User: How does this starting minibinder sit on its target, a DUF6894 family protein from Bradyrhizobium sp. CCGB12?

Target: MARHERIRVPLDSREMAMPEPPAPLPVFPGMTFFHFDLYDGNEDHTDEDGNDLPDVPAARRLAIEALGQMIIDAGVKDQHGLKAVTVRDARGEVLRVSANIIVSTP

Starting design: MKKKVKTFEFTFNFKDGNREELLYFYNRIQEGLKGLEDDEDDLEQLEEILEEKLKDPSSFERIAREFAKKNGSKVKIVRLRITIEIFQ

Structure prediction before any mutation:
């Protein structure tokens, strides 16, 4: 395991540390602007910055990776219950991945 | 306009329910996800990949047993339900 970064994870490009372009319009016809909203079991974190990605499968991959990181964080922080990543585009919700972690002790 | 839903459920018995067991479990899930191809264009393909990568109970059970043995721990049950919803 080498990944424990939060969802502000850069895409395969290194430019996620770069500011989002203030594009007057989303002008790249192969790209869609997605937002990744997180629920970590306690708080909602709205992604106001967003990411340009080529398609839904790319967004889905990032959402699953972010969910996995929240599962790790839940183990480290002893936080159980529901975790979720909701992916939105300009028209609304596109994808949601969630994990419900239930821990029983003897 | 349609909503497709798939749910994967994993149940693990850990002798120690500490955070290290959950971290180890997460690493196994991440290894299973590394094989996802870029161009997953429908839910059925993703579900098949996730079922294959995440539903290998012998791998997870073996690792959980070895981890518990190393830590001399009590059994704890962890249920992990992963749900993927795609909105069309």
């Amino acid at each position: 395991m080498a990944r424990h970064e939060r969802i502000r994870v850069p895409l395969d490009s290194r430019e996620m540390a770069m500011p989002e372009p203030p594009a007057p319009l989303p002008v790249f016809p192969g790209m869609t602007f997605f937002h990744f909203d997180l629920y970590d079991g306690n708080e909602d974190h709205t992604d106001e910055d967003g990411n340009d990605l080529p398609d839904v499968p790319a967004a889905r991959r990032l959402a699953i990776e972010a969910l996995g990181q929240m599962i790790i964080d839940a183990g480290v922080k002893d936080q159980h219950g529901l975790k979720a990543v909701t992916v939105r585009d300009a028209r609304g919700e596109v994808l949601r991945v969630s994990a419900n972690i239930i821990v029983s002790t003897p | 306009m349609k909503k497709k839903v798939k749910t994967f459920e994993f149940t693990f018995n850990f002798k120690d329910g500490n955070r290290e067991e959950l971290l180890y479990f997460y690493n196994r899930i991440q290894e299973g996800l590394k094989g996802l191809e870029d161009d997953e264009d429908d839910l059925e393909q993703l579900e098949e990949i996730l079922e294959e990568k995440l539903k290998d109970p012998s791998s997870f059970e073996r690792i959980a047993r070895e981890f518990a043995k190393k830590n001399g721990s009590k059994v704890k049950i962890v249920r992990l339900r992963i749900t993927i919803e795609i909105f069309q």

Model: The binder's second strand pairs with the target strand running from V94 to S104. Binder L22, Y26, L33 and L46 rest against a target helix, along the stretch from R60 to G75, and binder D38 forms a salt bridge with target R61. All structures here are predictions, and every binding outcome is computed from them rather than measured.

User: What happens with R to L at position 19, E to Q at position 37 and D to L at position 41?

Model: Predicted affinity falls relative to the start. Binder E37 has a backbone hydrogen bond to target R61, D41 grazes target P57 and R60, and R19 has no stable contact. The mutant cannot be placed reliably, so the cause is unclear.

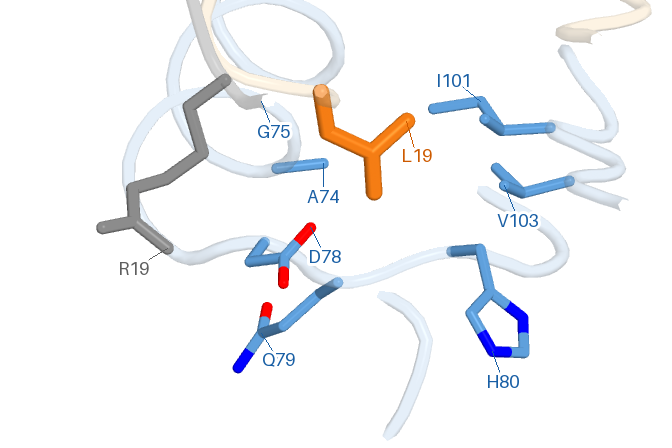
R to L at position 19 with target G75, D78 and H80, showing the old side chain in gray, the new in orange and target residues in blue. In every panel, a dashed line is a polar contact in that particular model; only those that persist from model to model count as bonds in the text.

User: And E to L at position 37 alone?

Model: This design comes out behind the start in the prediction. Leucine lies against target R61, I64 and E65, but the backbone hydrogen bond to R61 disappears. Added hydrophobic contact may be poor compensation for losing an acid beside an arginine.

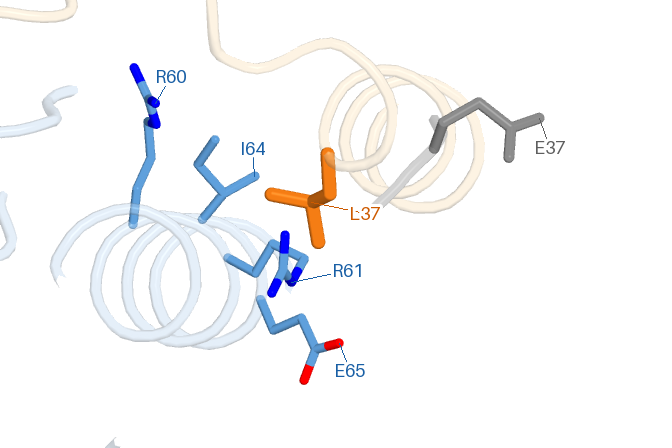
E to L at position 37 with target R61, I64 and E65, the old binder overlaid on the new pose.

User: What about E to A at position 37, R to T at position 81 and I to E at position 84?

Model: Predicted affinity rises sharply, making this design the current lead. The binder shifts, and its A37 only brushes target R60, while T81 keeps the backbone pairing with target N100. Binder E84 touches target V97, as isoleucine does, and adds a salt bridge to target R60. That charge pairing plausibly helps, though the three mutations share the result.

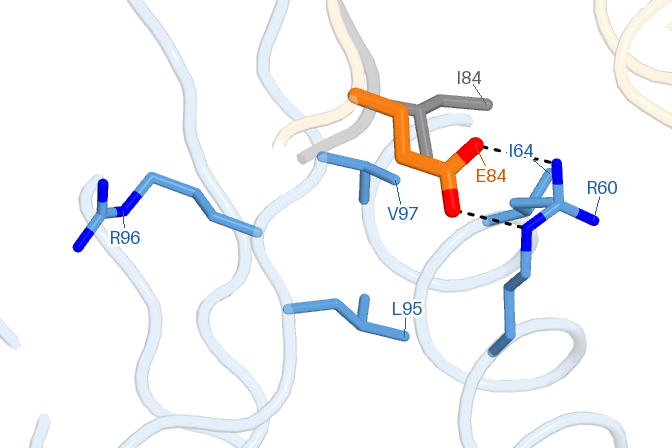
I to E at position 84 with target R60 and V97.

User: How does A to I at position 37 compare with that?

Model: Predicted affinity decreases greatly. Isoleucine reaches target I64, but binder D38 and D42 lose their salt bridges to target R60. Together with the leucine result, this suggests that a bulky hydrophobic side chain unsettles the loop's polar contacts.

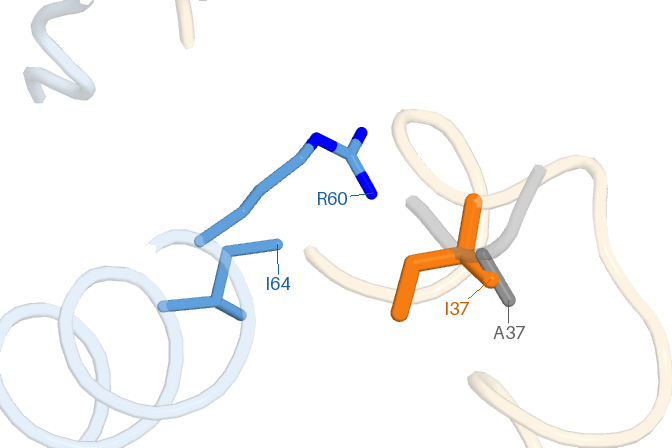
A to I at position 37 with target R60 and I64.

User: And T to R at position 81?

Model: Predicted affinity increases, and this becomes the current lead, carrying A37 and E84 with the original arginine restored. Both residues pair with target N100 through the backbone, so that contact doesn't explain the gain. Neighboring binder L80 and I82 pick up target I101 and A99, perhaps reflecting a better-seated strand. Threonine is evidently unnecessary for the earlier improvement.

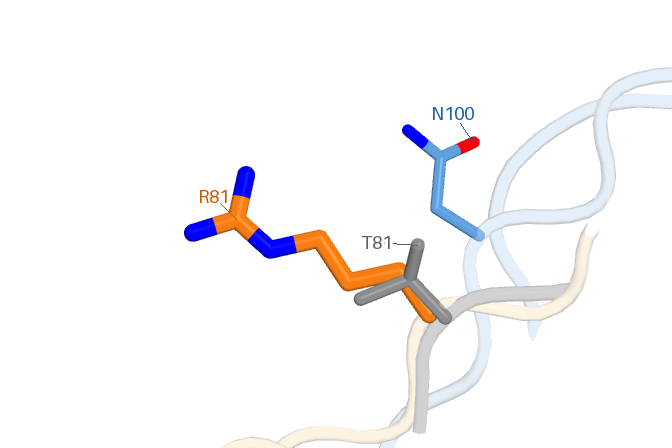
T to R at position 81 with target N100.

User: What do L to K at position 50, V to I at position 75 and I to V at position 77 do?

Model: The design comes out far behind the current lead in the prediction. Binder positions 75 and 77 keep their contacts, including target P106. Lysine, however, loses leucine's contact with target E65, and binder I49 and L54 lose packing too. The trouble may lie in the binder's second helix, but no mutation is isolated.

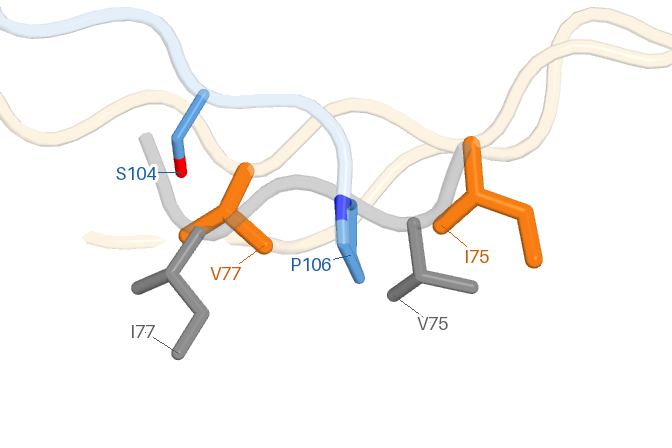
V to I at position 75 and I to V at position 77 with target S104 and P106.

User: What about K to E at position 76?

Model: Predicted affinity falls steeply. Binder K76 forms a salt bridge with target D78 and touches target V103, whereas glutamate keeps only the latter contact. The binder shifts, and its F25 and Y26 leave target I72. Placing one acid near another probably disfavors the original pose.

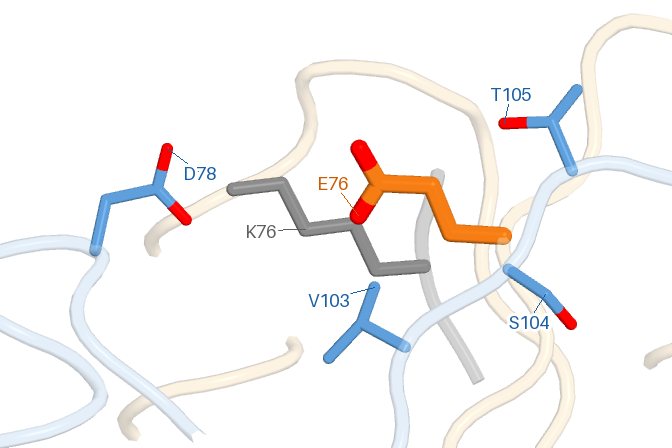
K to E at position 76 with target D78 and V103.

User: And F to L at position 25, A to V at position 64 and I to R at position 82?

Model: There is a large decrease in predicted affinity. In the current lead, binder F25 covers target I72 and G75, I82 meets target A99, and A64 skims target V76. The mutant has no trustworthy pose. Shrinking the aromatic residue or burying a charge could each be costly, but both explanations are conjecture.

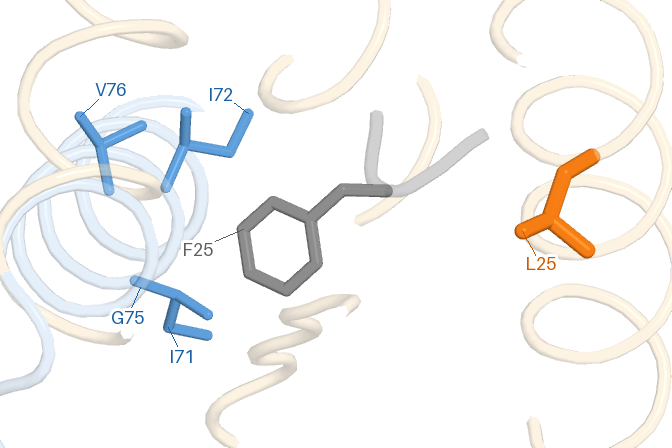
F to L at position 25 with target I72 and G75, the variant overlaid on the earlier design's pose.

User: What does D to G at position 42 do?

Model: It puts the design well behind in the prediction, by a large margin. Binder D42 forms salt bridges with target R60 and R61, while glycine holds neither and can also weaken a helix. The pose moves and binder F25 and I29 lose target I72, suggesting that this aspartate helps position the wider interface.

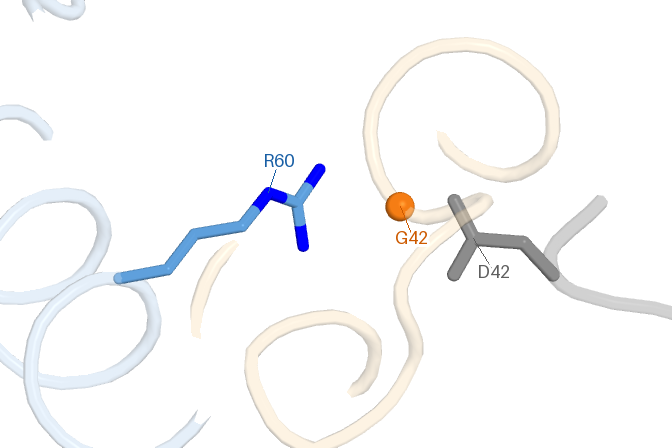
D to G at position 42 with target R60, the old binder overlaid on the new pose.

User: How about F to W at position 25, L to Q at position 50 and K to E at position 53?

Model: Predicted affinity falls a long way. Tryptophan keeps phenylalanine's contacts with target I72 and G75, but glutamine hardly reaches target E65, which leucine rests against. Binder E53 gains a hydrogen bond to target Q69 while bringing a negative charge close to E65. Repulsion and looser packing are plausible causes, though these mutations aren't separated.

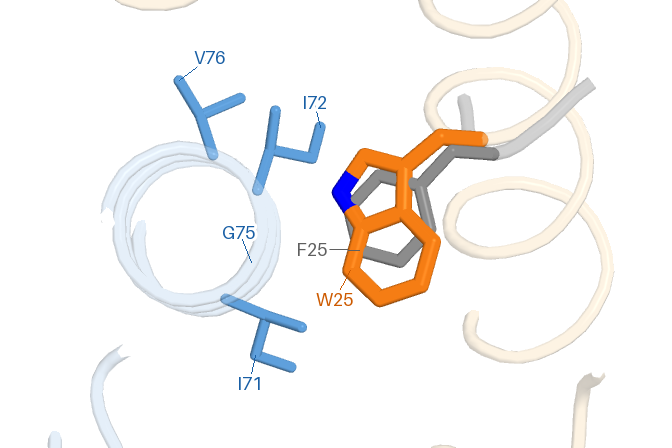
F to W at position 25 with target I71, I72 and G75.

User: And Q to Y at position 88, the binder's last residue?

Model: Predicted affinity decreases. Glutamine makes hydrogen bonds to target D89, R91 and the backbone of E93, whereas tyrosine finds no lasting partner. The flexible amide, which both donates and accepts hydrogen bonds, seems better suited to this polar patch.

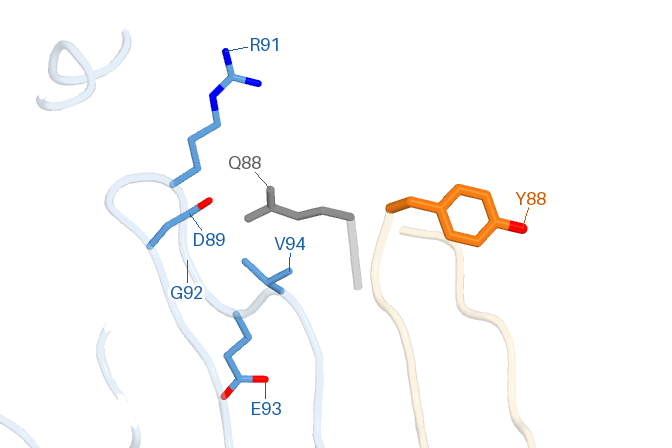
Q to Y at position 88 with target D89, R91 and E93.

User: What happens with Y to F at position 26?

Model: The design comes out behind in the prediction. Either ring touches target I72, but with phenylalanine, binder F25 and I29 lose that same residue. Tyrosine's hydroxyl has no evident hydrogen bond to the target, so the contacts don't reveal why it matters.

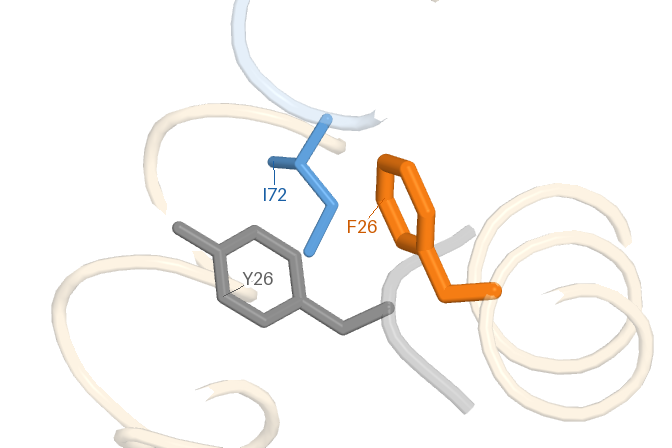
Y to F at position 26 with target I72.

User: And L to F at position 22?

Model: Predicted affinity rises, so F22 joins A37 and E84 in the current lead. Leucine scarcely reaches target V76, while phenylalanine lies against both V76 and target I72. The larger ring likely covers this hydrophobic patch better, even though binder L54 loses its contacts with the target helix.

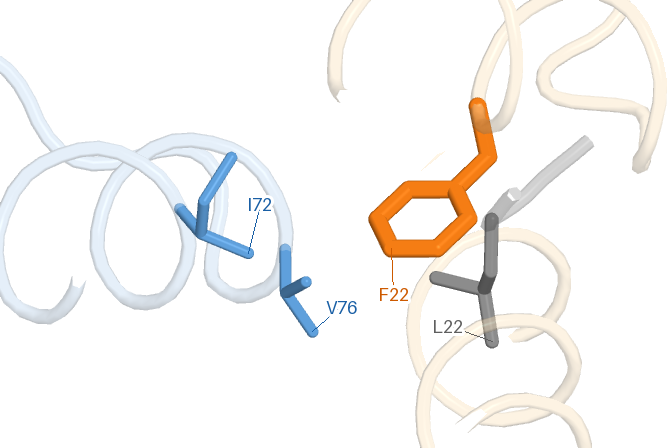
L to F at position 22 with target I72 and V76.

User: What does K to E at position 76 do in this background?

Model: Predicted affinity again decreases sharply. The salt bridge to target D78 disappears, leaving only contact with target V103, and binder F22 and F25 lose target I72. Seeing this in two backgrounds strengthens the case for a positive charge here.

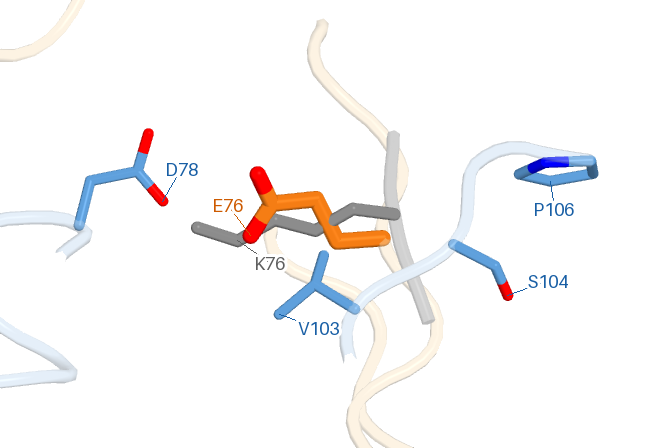
K to E at position 76 with target D78, V103 and S104.

User: How about F to Y at position 87?

Model: Predicted affinity is essentially unchanged, and the current lead keeps phenylalanine. Tyrosine preserves the backbone pairing with target V94 and the packing along target E93 to L95, losing only R96. There appears to be room for the hydroxyl, but no benefit from it.

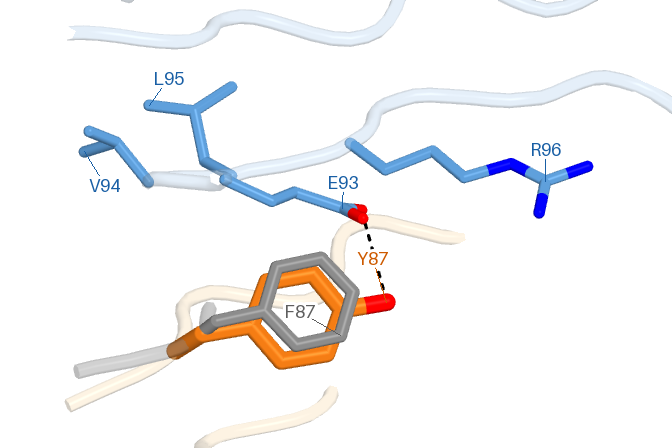
F to Y at position 87 with target E93, V94, L95 and R96.

User: And Y to L at position 26?

Model: This design comes out far behind in the prediction. Leucine contacts target I71 instead of I72, the binder shifts, and its F22 loses target I72 and V76. Since phenylalanine also does worse than tyrosine, both ring and hydroxyl may help seat this helix.

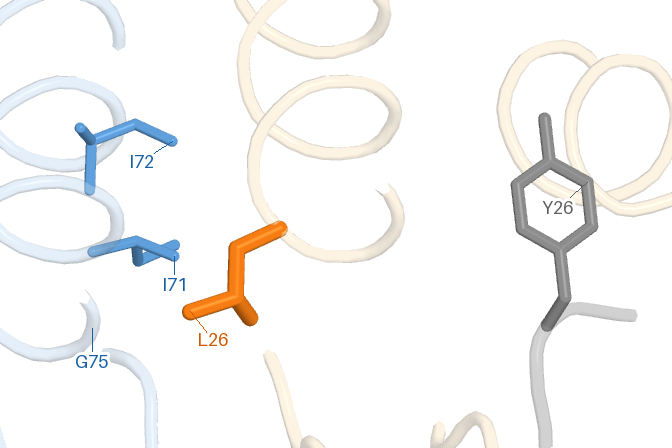
Y to L at position 26 with target I71 and I72, the old binder overlaid on the new pose.

User: What if Y to L at position 26, D to G at position 42 and K to E at position 76 come together?

Model: Predicted affinity falls far below that of the current lead. Binder L26 moves to target I71, G42 loses the salt bridges to target R60 and R61, and E76 loses the one to target D78. The pose shifts, and a new salt bridge from binder R19 to D78 doesn't compensate. Each mutation is also unfavorable alone.

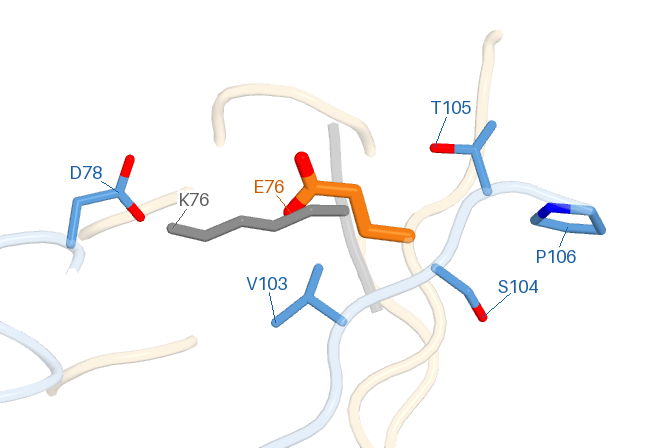
K to E at position 76 with target D78, V103 and S104.

User: Which design is best overall?

Model: The one with L to F at position 22, E to A at position 37 and I to E at position 84. Its predicted affinity is far above the start's, and its interface is modelled with confidence.

Final design: MKKKVKTFEFTFNFKDGNREEFLYFYNRIQEGLKGLADDEDDLEQLEEILEEKLKDPSSFERIAREFAKKNGSKVKIVRLRITEEIFQ

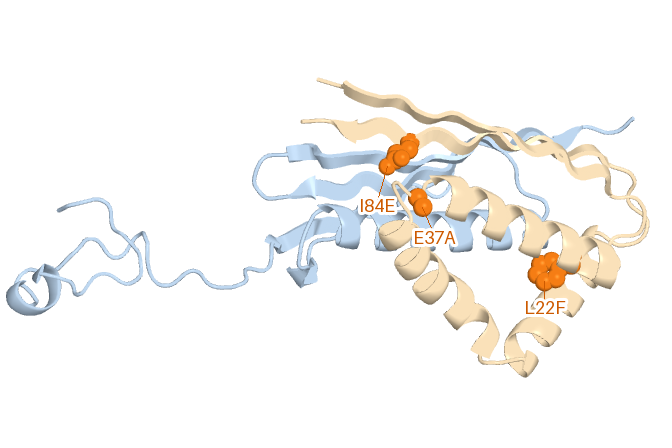
The final complex, with the target in pale blue, the binder in pale orange and side chains that differ from the start as orange spheres.

User: So what does this target want from a binder?

Model: The predictions favor a strand that pairs with target V94 to S104 through binder positions 77 to 87, with either phenylalanine or tyrosine at 87 and glutamine at 88. Alongside it, they favor aromatic cover for target I71, I72, G75 and V76, supplied by binder F22, F25 and Y26.

Complementary charges flank that patch. Binder D38, D42 and E84 meet target R60, with D42 also reaching target R61, while binder K76 pairs with target D78. Binder L50 and K53 sit against target E65, although the evidence for those two comes only from combined mutations.

The predictions disfavor leucine or isoleucine at binder position 37, where the best design has a small alanine. They also argue against glycine at 42, an acid at 76, tyrosine at 88, and exchanging the tyrosine at 26 for phenylalanine or leucine.